Substitutions in a nanobody against a Lachnospiraceae acyltransferase

The target was acyl-ACP--UDP-N-acetylglucosamine O-acyltransferase from Lachnospiraceae.

Target sequence (possibly one domain of the protein): MKEYEVIQEITNACGGSNVPQTTITEMELEDIEAYVKSKHPKDFDRAVREEMEDGGVKYTLALGAVTYKYVFNEI

Starting nanobody (VHH), numbered sequentially along the chain: QVQLQESGGGLVQPGGSLRLSCAASGRISSRARMSWFRQAPGKEREFVAVARKGNKHTFYADSVQGRFTVSRDDAKNTVYLQMNSLKPEDTAVYYCAILLGNRNVLDADYWGQGTQVTVSS

The predicted pose of the binder on its target:
């Protein structure tokens, strides 16, 4: 169990606004991959995982017009 | 009560650089995030960049990634935005903001008054 800062960014290319919806949440997680899968159980196999130079982990799901990004920073 | 004061805006040619500053008055939580937003004429305010204390966990909008750098001087309660390779599309009023706790970033706890950046030849 570790504490994370979780940044979620949702971009909808077909929406009336082109501004991404971004939230920042602090939460305790044992498994960040399981967290992303719980949010996208049908599409998780399409997620792209990247390790960032500062130690963060990024997941990107491009699902048609909507892109989800999750950045996990251990705090 | 926290007050934010931006400075450093101006007119610059495409490809140029500017550095924005934002000083916070009063004491802010060590967990507060200092952030930058911008709003172009006729458009919604959009997130640009955010940093925590010690310049940790920086995050950038895709449109500015690799060109802009956010940094903090925690001793002065000041956040900076170094803007390089500026494009006409970067023309906007830039706002400093403080984010406390869990939230949608557009629902910031404190906002500055804004500083105008104009990129034009």

All structures here were predicted, and every statement about binding was computed from them rather than measured.

Design 1. H57D, in the nanobody's CDR2, ranked worse than the starting design. The histidine had rested against target N73 and I75, whereas with aspartate the complex could not be modelled with confidence. A short, negative side chain may have been a poor match for a site near target E5 and D54, but there were no reliable new contacts to check that against.

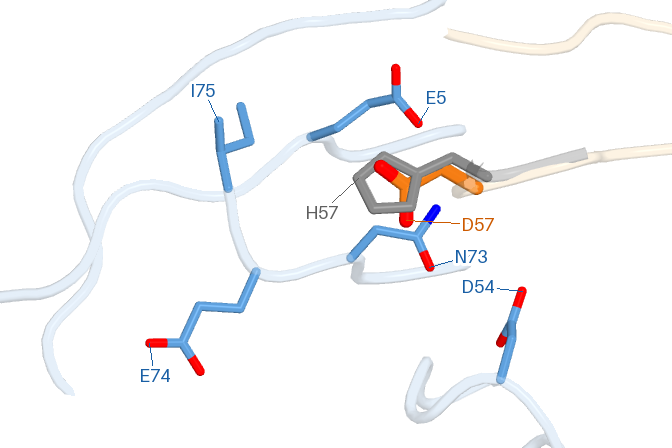
H57D with target E5, D54, N73, E74 and I75, showing the old side chain in gray, the new one in orange and target residues in blue. Throughout, dashed lines are the polar contacts of just the one model drawn; only those that persist from model to model count as bonds in the text.

Design 2. R33Y, in CDR1, reduced predicted binding relative to the start. The arginine had formed salt bridges with target E5 and E26 while lying against I24. Tyrosine touched I24 and E5 and hydrogen-bonded to E5, and new contacts appeared from binder V50 to target I24 and from binder H57 to target E5. These additions apparently did not make up for losing a positive charge between the glutamates.

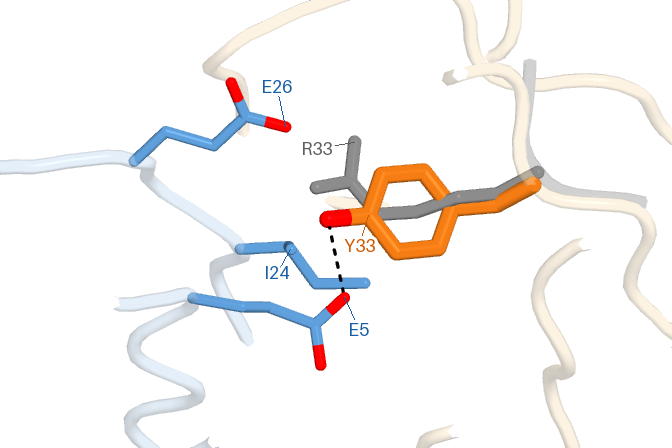
R33Y with target E5, I24 and E26.

Design 3. With H57T, predicted binding was essentially unchanged. Threonine kept the contact with target N73, gave up I75, and instead touched I7 and E5, hydrogen-bonding to the latter. The backbone of binder T58 also gained a hydrogen bond to target D54. A small neutral residue thus offered different contacts without a clear advantage, and the starting design remained the current lead.

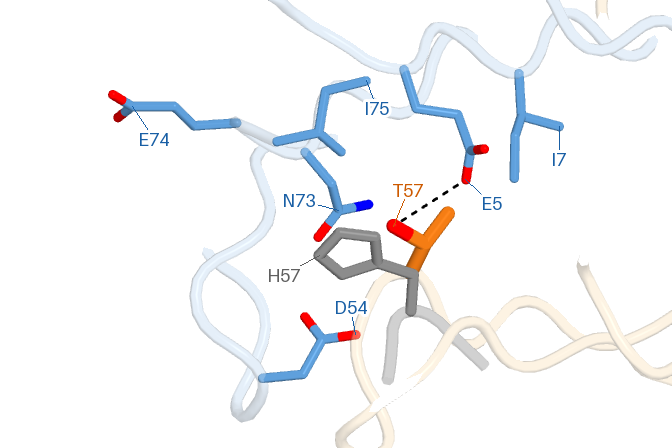
H57T among target E5, I7, D54, N73, E74 and I75.

Design 4. F59M, also in CDR2, was predicted to impair binding. The phenylalanine ring had covered target I7 and V71, a hydrophobic patch on the strands, and the methionine version gave no reliable binding arrangement. Methionine is also hydrophobic, so the broad, rigid shape of the ring may have mattered as well as its nonpolar character.

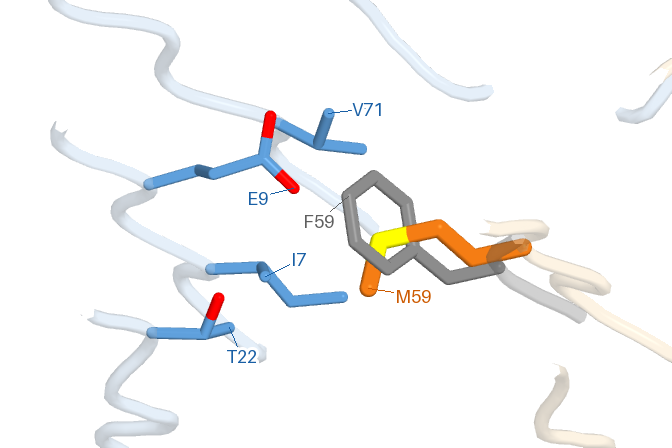
F59M beside target I7, E9, T22 and V71.

Design 5. Predicted affinity fell with R33V. Valine has neither the reach nor the charge to reproduce the salt bridges to target E5 and E26, and the nanobody could no longer be placed confidently on the target. Together with R33Y, this suggested that hydrophobic bulk near target I24 was not enough at this position.

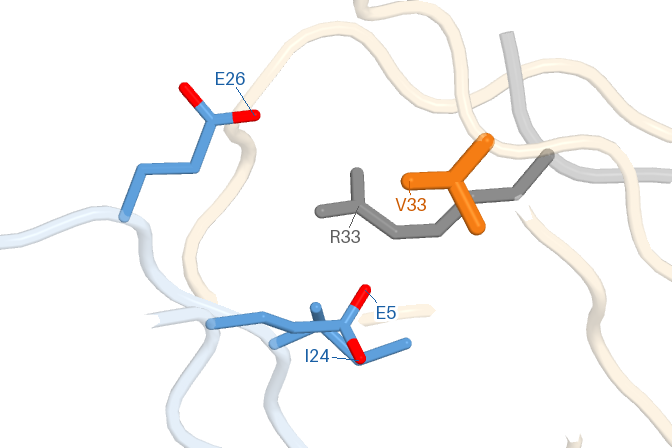
R33V with target E5, I24 and E26.

Design 6. R103A, in CDR3, ranked about level with the start and was not kept. Both arginine and alanine made a backbone-to-backbone hydrogen bond with target I24. Such a bond needs no side-chain atoms, which probably explains why this arginine could be trimmed with little effect.

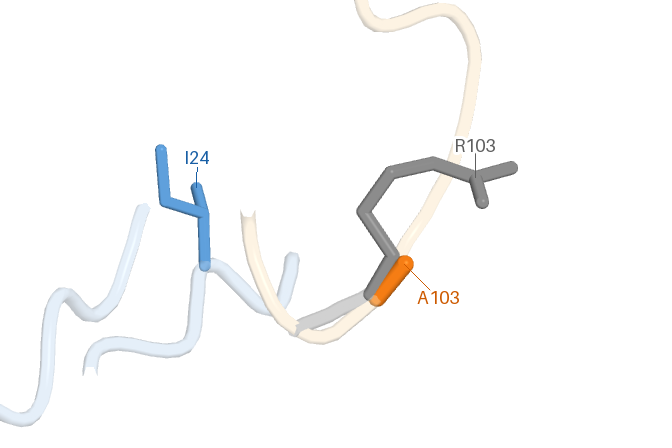
R103A next to target I24.

Design 7. N104E, at the next CDR3 position, improved predicted binding and became the current lead. Asparagine had lain against target T23 and glutamate did the same, so the local contacts did not explain the gain. The longer side chain or its charge may have subtly changed how the loop sat along the target strand.

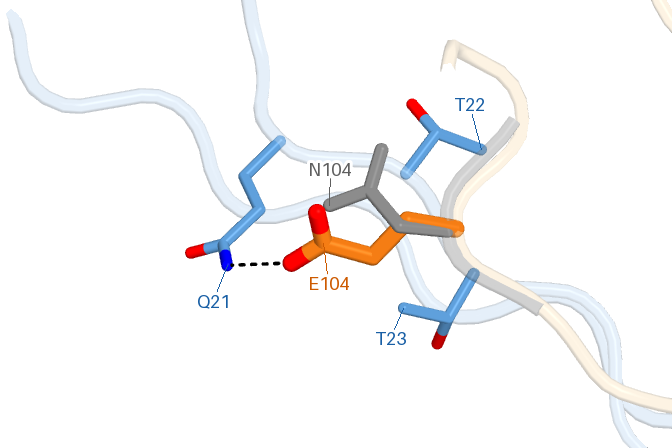
N104E alongside target Q21, T22 and T23.

Design 8. Adding N102D to the N104E lead made no appreciable difference to predicted binding, and it was not carried forward. Like asparagine, aspartate at this CDR3 position contacted target T25 and hydrogen-bonded to the backbone of E26. The two residues are nearly the same shape, and that fit seemed to count for more than their difference in charge.

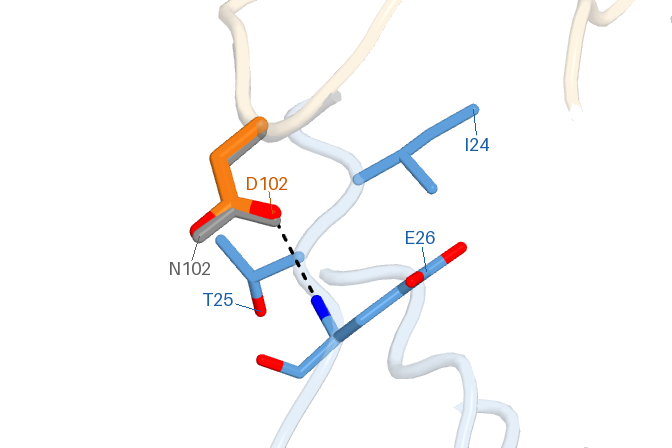
N102D with target I24, T25 and E26.

Design 9. G101S, in CDR3, gave weaker predicted binding than the current lead. Glycine had only grazed target I24, and serine made no consistent contact with the target, so the contacts offered little explanation. Glycine can adopt backbone angles that other residues disfavor, and the loop may have relied on that freedom to position the residues that follow.

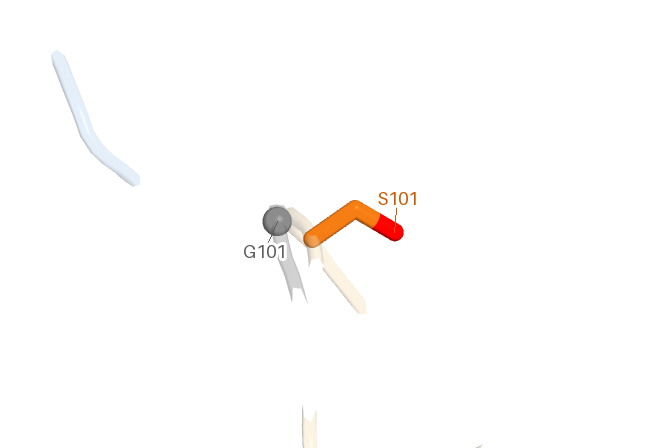
G101S, with no target residue close enough to be drawn.

Design 10. H57Y left predicted affinity about where it was. Tyrosine retained histidine's contacts with target N73 and I75, extended to D54 and E74, and hydrogen-bonded to the E74 backbone. Binder R52 also came against target E5, and the backbone of binder T58 bonded to target D54. As with threonine, added contacts around this position did not translate into a better rank, and histidine stayed.

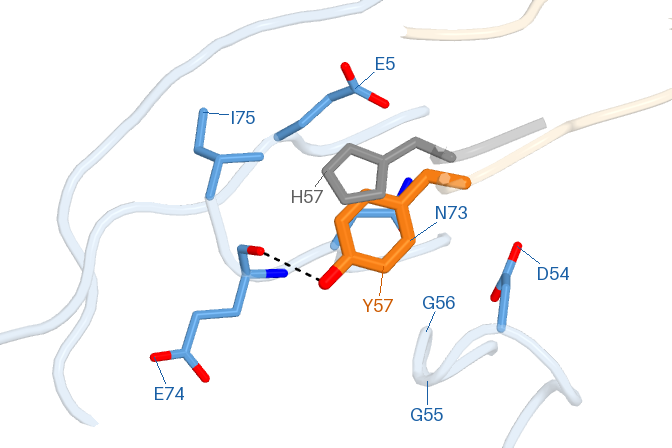
H57Y among target residues including E5, D54, N73, E74 and I75.

Design 11. E104F ranked worse than the current lead. Phenylalanine still lay against target T23, but over in CDR1 the salt bridge from binder R31 to target E26 was lost. A bulky nonpolar ring may have suited this polar stretch of strand less well than glutamate, or shifted the loops. The design did not show whether the missing salt bridge contributed.

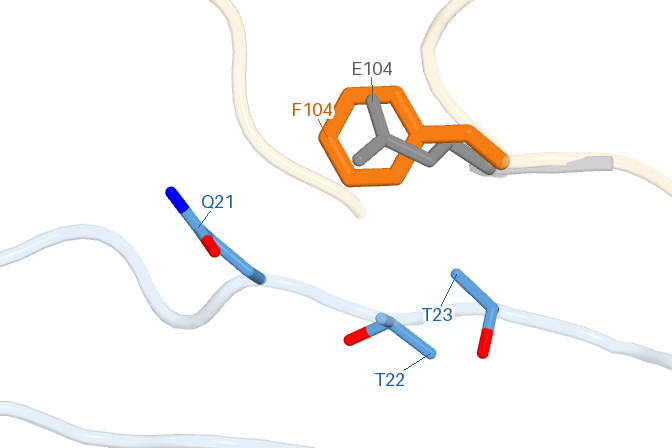
E104F alongside target Q21, T22 and T23.

Design 12. R33Y, this time on the N104E lead, made predicted binding far weaker. The exchange matched design 2: the salt bridges to target E5 and E26 gave way to a hydrogen bond with E5 and packing against E5 and I24, with the same additions from binder V50 and H57. A loss in both backgrounds strengthened the inference that this acidic site favored a positive charge.

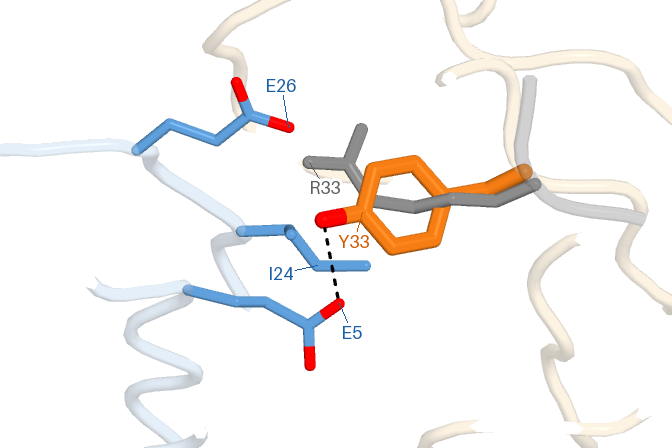
R33Y in the N104E background, with target E5, I24 and E26.

Design 13. Predicted binding was reduced by R31I, in CDR1. In the current lead, the arginine formed salt bridges with target E3 and E26, while isoleucine had no lasting contact with the target. The cost could have come from losing those bridges or from putting a branched hydrophobic residue in the loop, and this design alone could not separate the two.

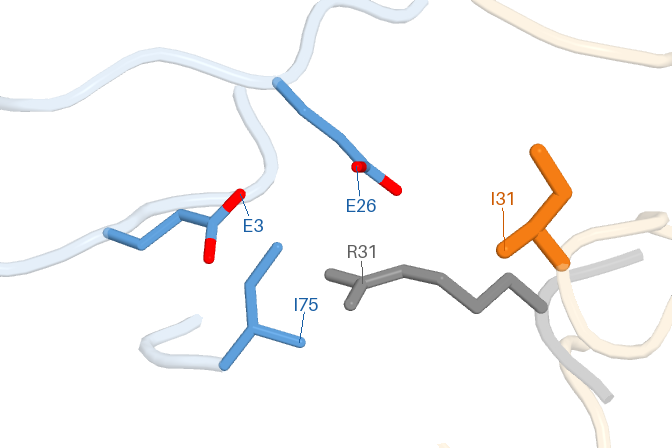
R31I with target E3, E26 and I75.

Design 14. R31Q ranked about the same as the current lead and was not adopted. Glutamine also gave up the salt bridges to target E3 and E26 without forming any steady contact in their place. The bridges therefore looked dispensable, and the isoleucine result more likely reflected that residue's own shape or hydrophobicity.

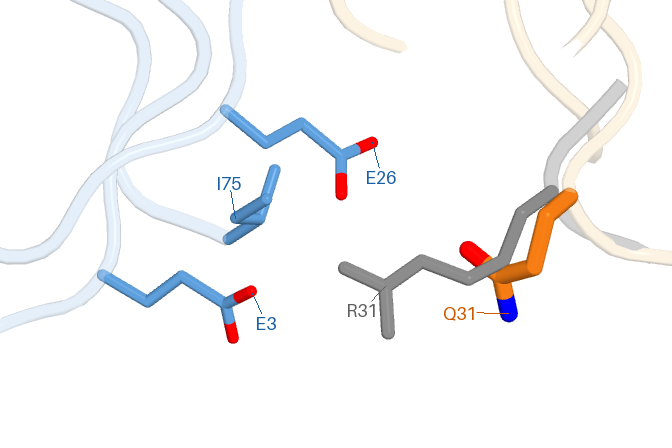
R31Q with target E3, E26 and I75.

Design 15. Predicted affinity rose with R103Q, which joined N104E in the current lead. The main-chain hydrogen bond to target I24 persisted, and binder H57 gained a hydrogen bond to target N73. Alanine had been neutral here, albeit on the starting design, so simply removing arginine was not an obvious explanation. Glutamine may have favored a slightly different seating of the nanobody, though its own contacts showed no change.

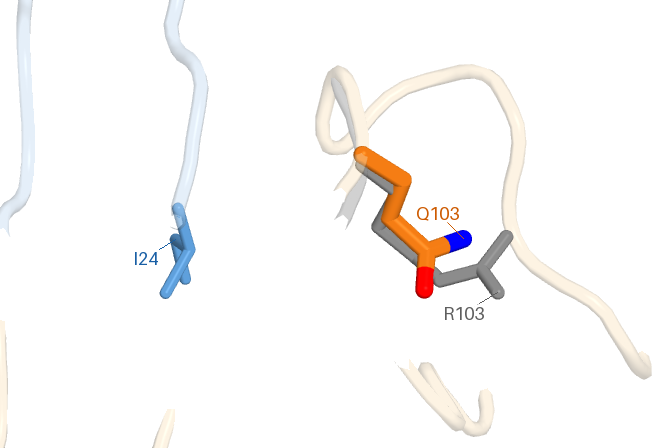
R103Q next to target I24.

Design 16. N102G ranked far worse than the new lead. Asparagine had fitted against target T25 and hydrogen-bonded to the E26 backbone, whereas glycine made only glancing contact with I24, T25 and E26. The bond from binder H57 to target N73 disappeared too. Given that aspartate was tolerated, a short polar side chain here probably helped anchor CDR3, and glycine may also have loosened the loop.

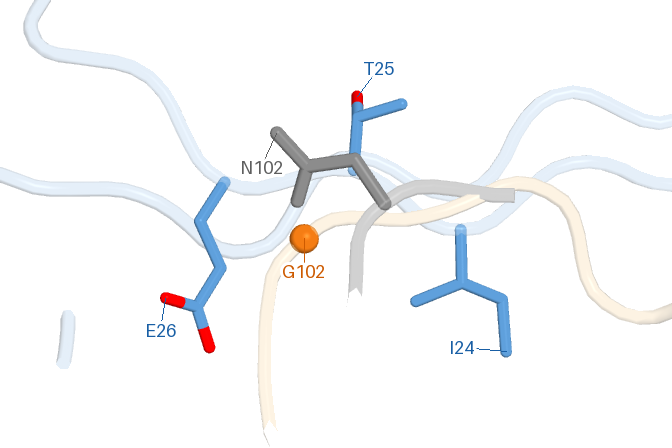
N102G with target I24, T25 and E26.

Design 17. R52N, in CDR2, left predicted binding effectively unchanged. In the current lead, arginine lay against target E5 and I75. The shorter asparagine scarcely reached E5, while the backbone of binder T58 picked up a hydrogen bond to target D54. Either the arginine's contacts contributed little or the new bond offset their loss, and R52 was retained.

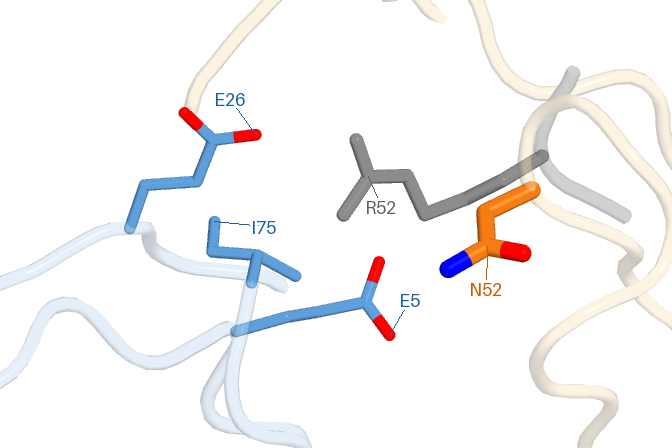
R52N with target E5, E26 and I75.

Design 18. N102D, now on the lead carrying R103Q and N104E, again ranked about the same and was not kept. The contact with target T25 and the hydrogen bond to the E26 backbone both survived. Set beside glycine, this supported the idea that those interactions mattered, and that either an amide or a carboxylate side chain was compatible with them.

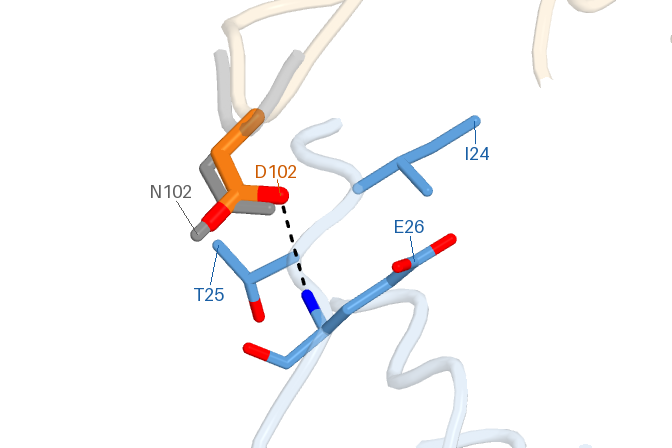
N102D in the R103Q and N104E background, with target I24, T25 and E26.

Design 19. R31P was predicted to improve binding and was carried forward. Arginine's salt bridge to target E26 went, and proline made no persistent target contact of its own. Elsewhere, binder R33 gained packing against target E26 and binder V50 against target I24, while binder E104 lost its contact with target T23. Isoleucine and glutamine had also removed the arginine without a gain, so the benefit plausibly came from proline restricting the CDR1 backbone in a way that suited nearby R33.

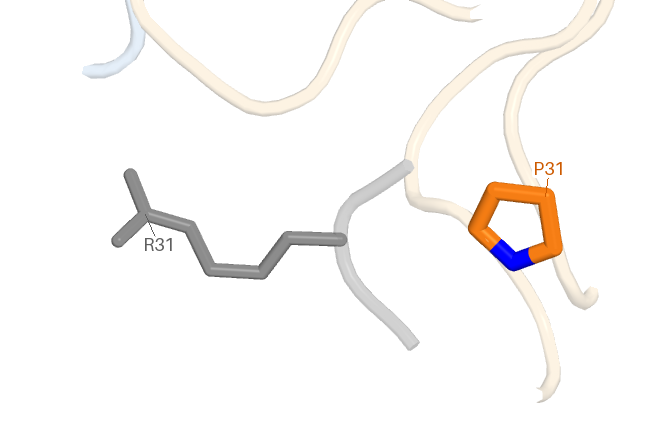
R31P, with the previous binder laid onto the new pose and no target residue close enough to be drawn.

The best design overall was design 19, which combined R31P, R103Q and N104E. It ranked far better than the start, and its interface was predicted with confidence.

Final sequence: QVQLQESGGGLVQPGGSLRLSCAASGRISSPARMSWFRQAPGKEREFVAVARKGNKHTFYADSVQGRFTVSRDDAKNTVYLQMNSLKPEDTAVYYCAILLGNQEVLDADYWGQGTQVTVSS

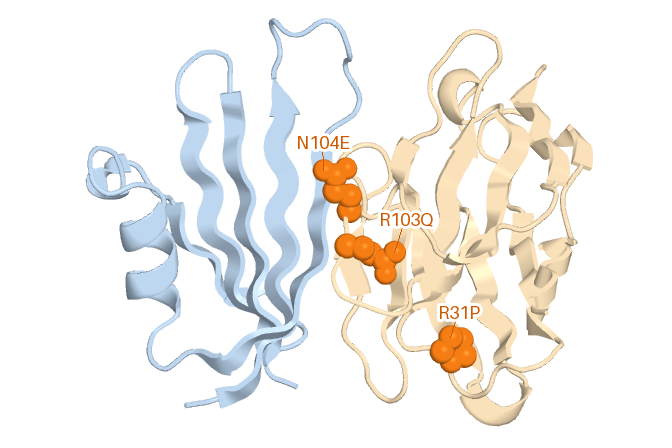
The whole final complex, with the target in pale blue, the binder in pale orange and the side chains that differ from the start as orange spheres.

Against this target, the predictions favored a binder with arginine at 33 to pair with target E5 and E26, phenylalanine at 59 to cover target I7 and V71, and asparagine or aspartate at 102 to meet target T25 and the E26 backbone. CDR3 also ran along the target strand through main-chain hydrogen bonds, from binder Q103 to target I24 and from binder V105 to target T22. Framework residues E44 and E46 met the target loop around S17 and V19, and binder D62 formed a salt bridge with target K69 while sitting near the like-charged E9. Neither these framework positions nor V105 were varied, so their importance remained untested.

Around those anchors, the predictions preferred proline at 31, glycine at 101, glutamine at 103 and glutamate at 104, which in the final model touched and hydrogen-bonded to target Q21. None of the retained substitutions added a direct contact of its own when introduced, suggesting that they worked through loop shape or placement. There was more latitude at binder position 57, which accepted histidine, threonine or tyrosine, and at 52, which accepted arginine or asparagine.

The predictions argued against trading R33 for a neutral residue, replacing the F59 ring with methionine, removing the side chain at 102, and introducing isoleucine at 31, aspartate at 57, serine at 101 or phenylalanine at 104. Although the target surface was acidic, they did not reward positive charge in general: the arginines at 31, 52 and 103 could each be replaced without a predicted loss, while every replacement tried at 33 ranked worse.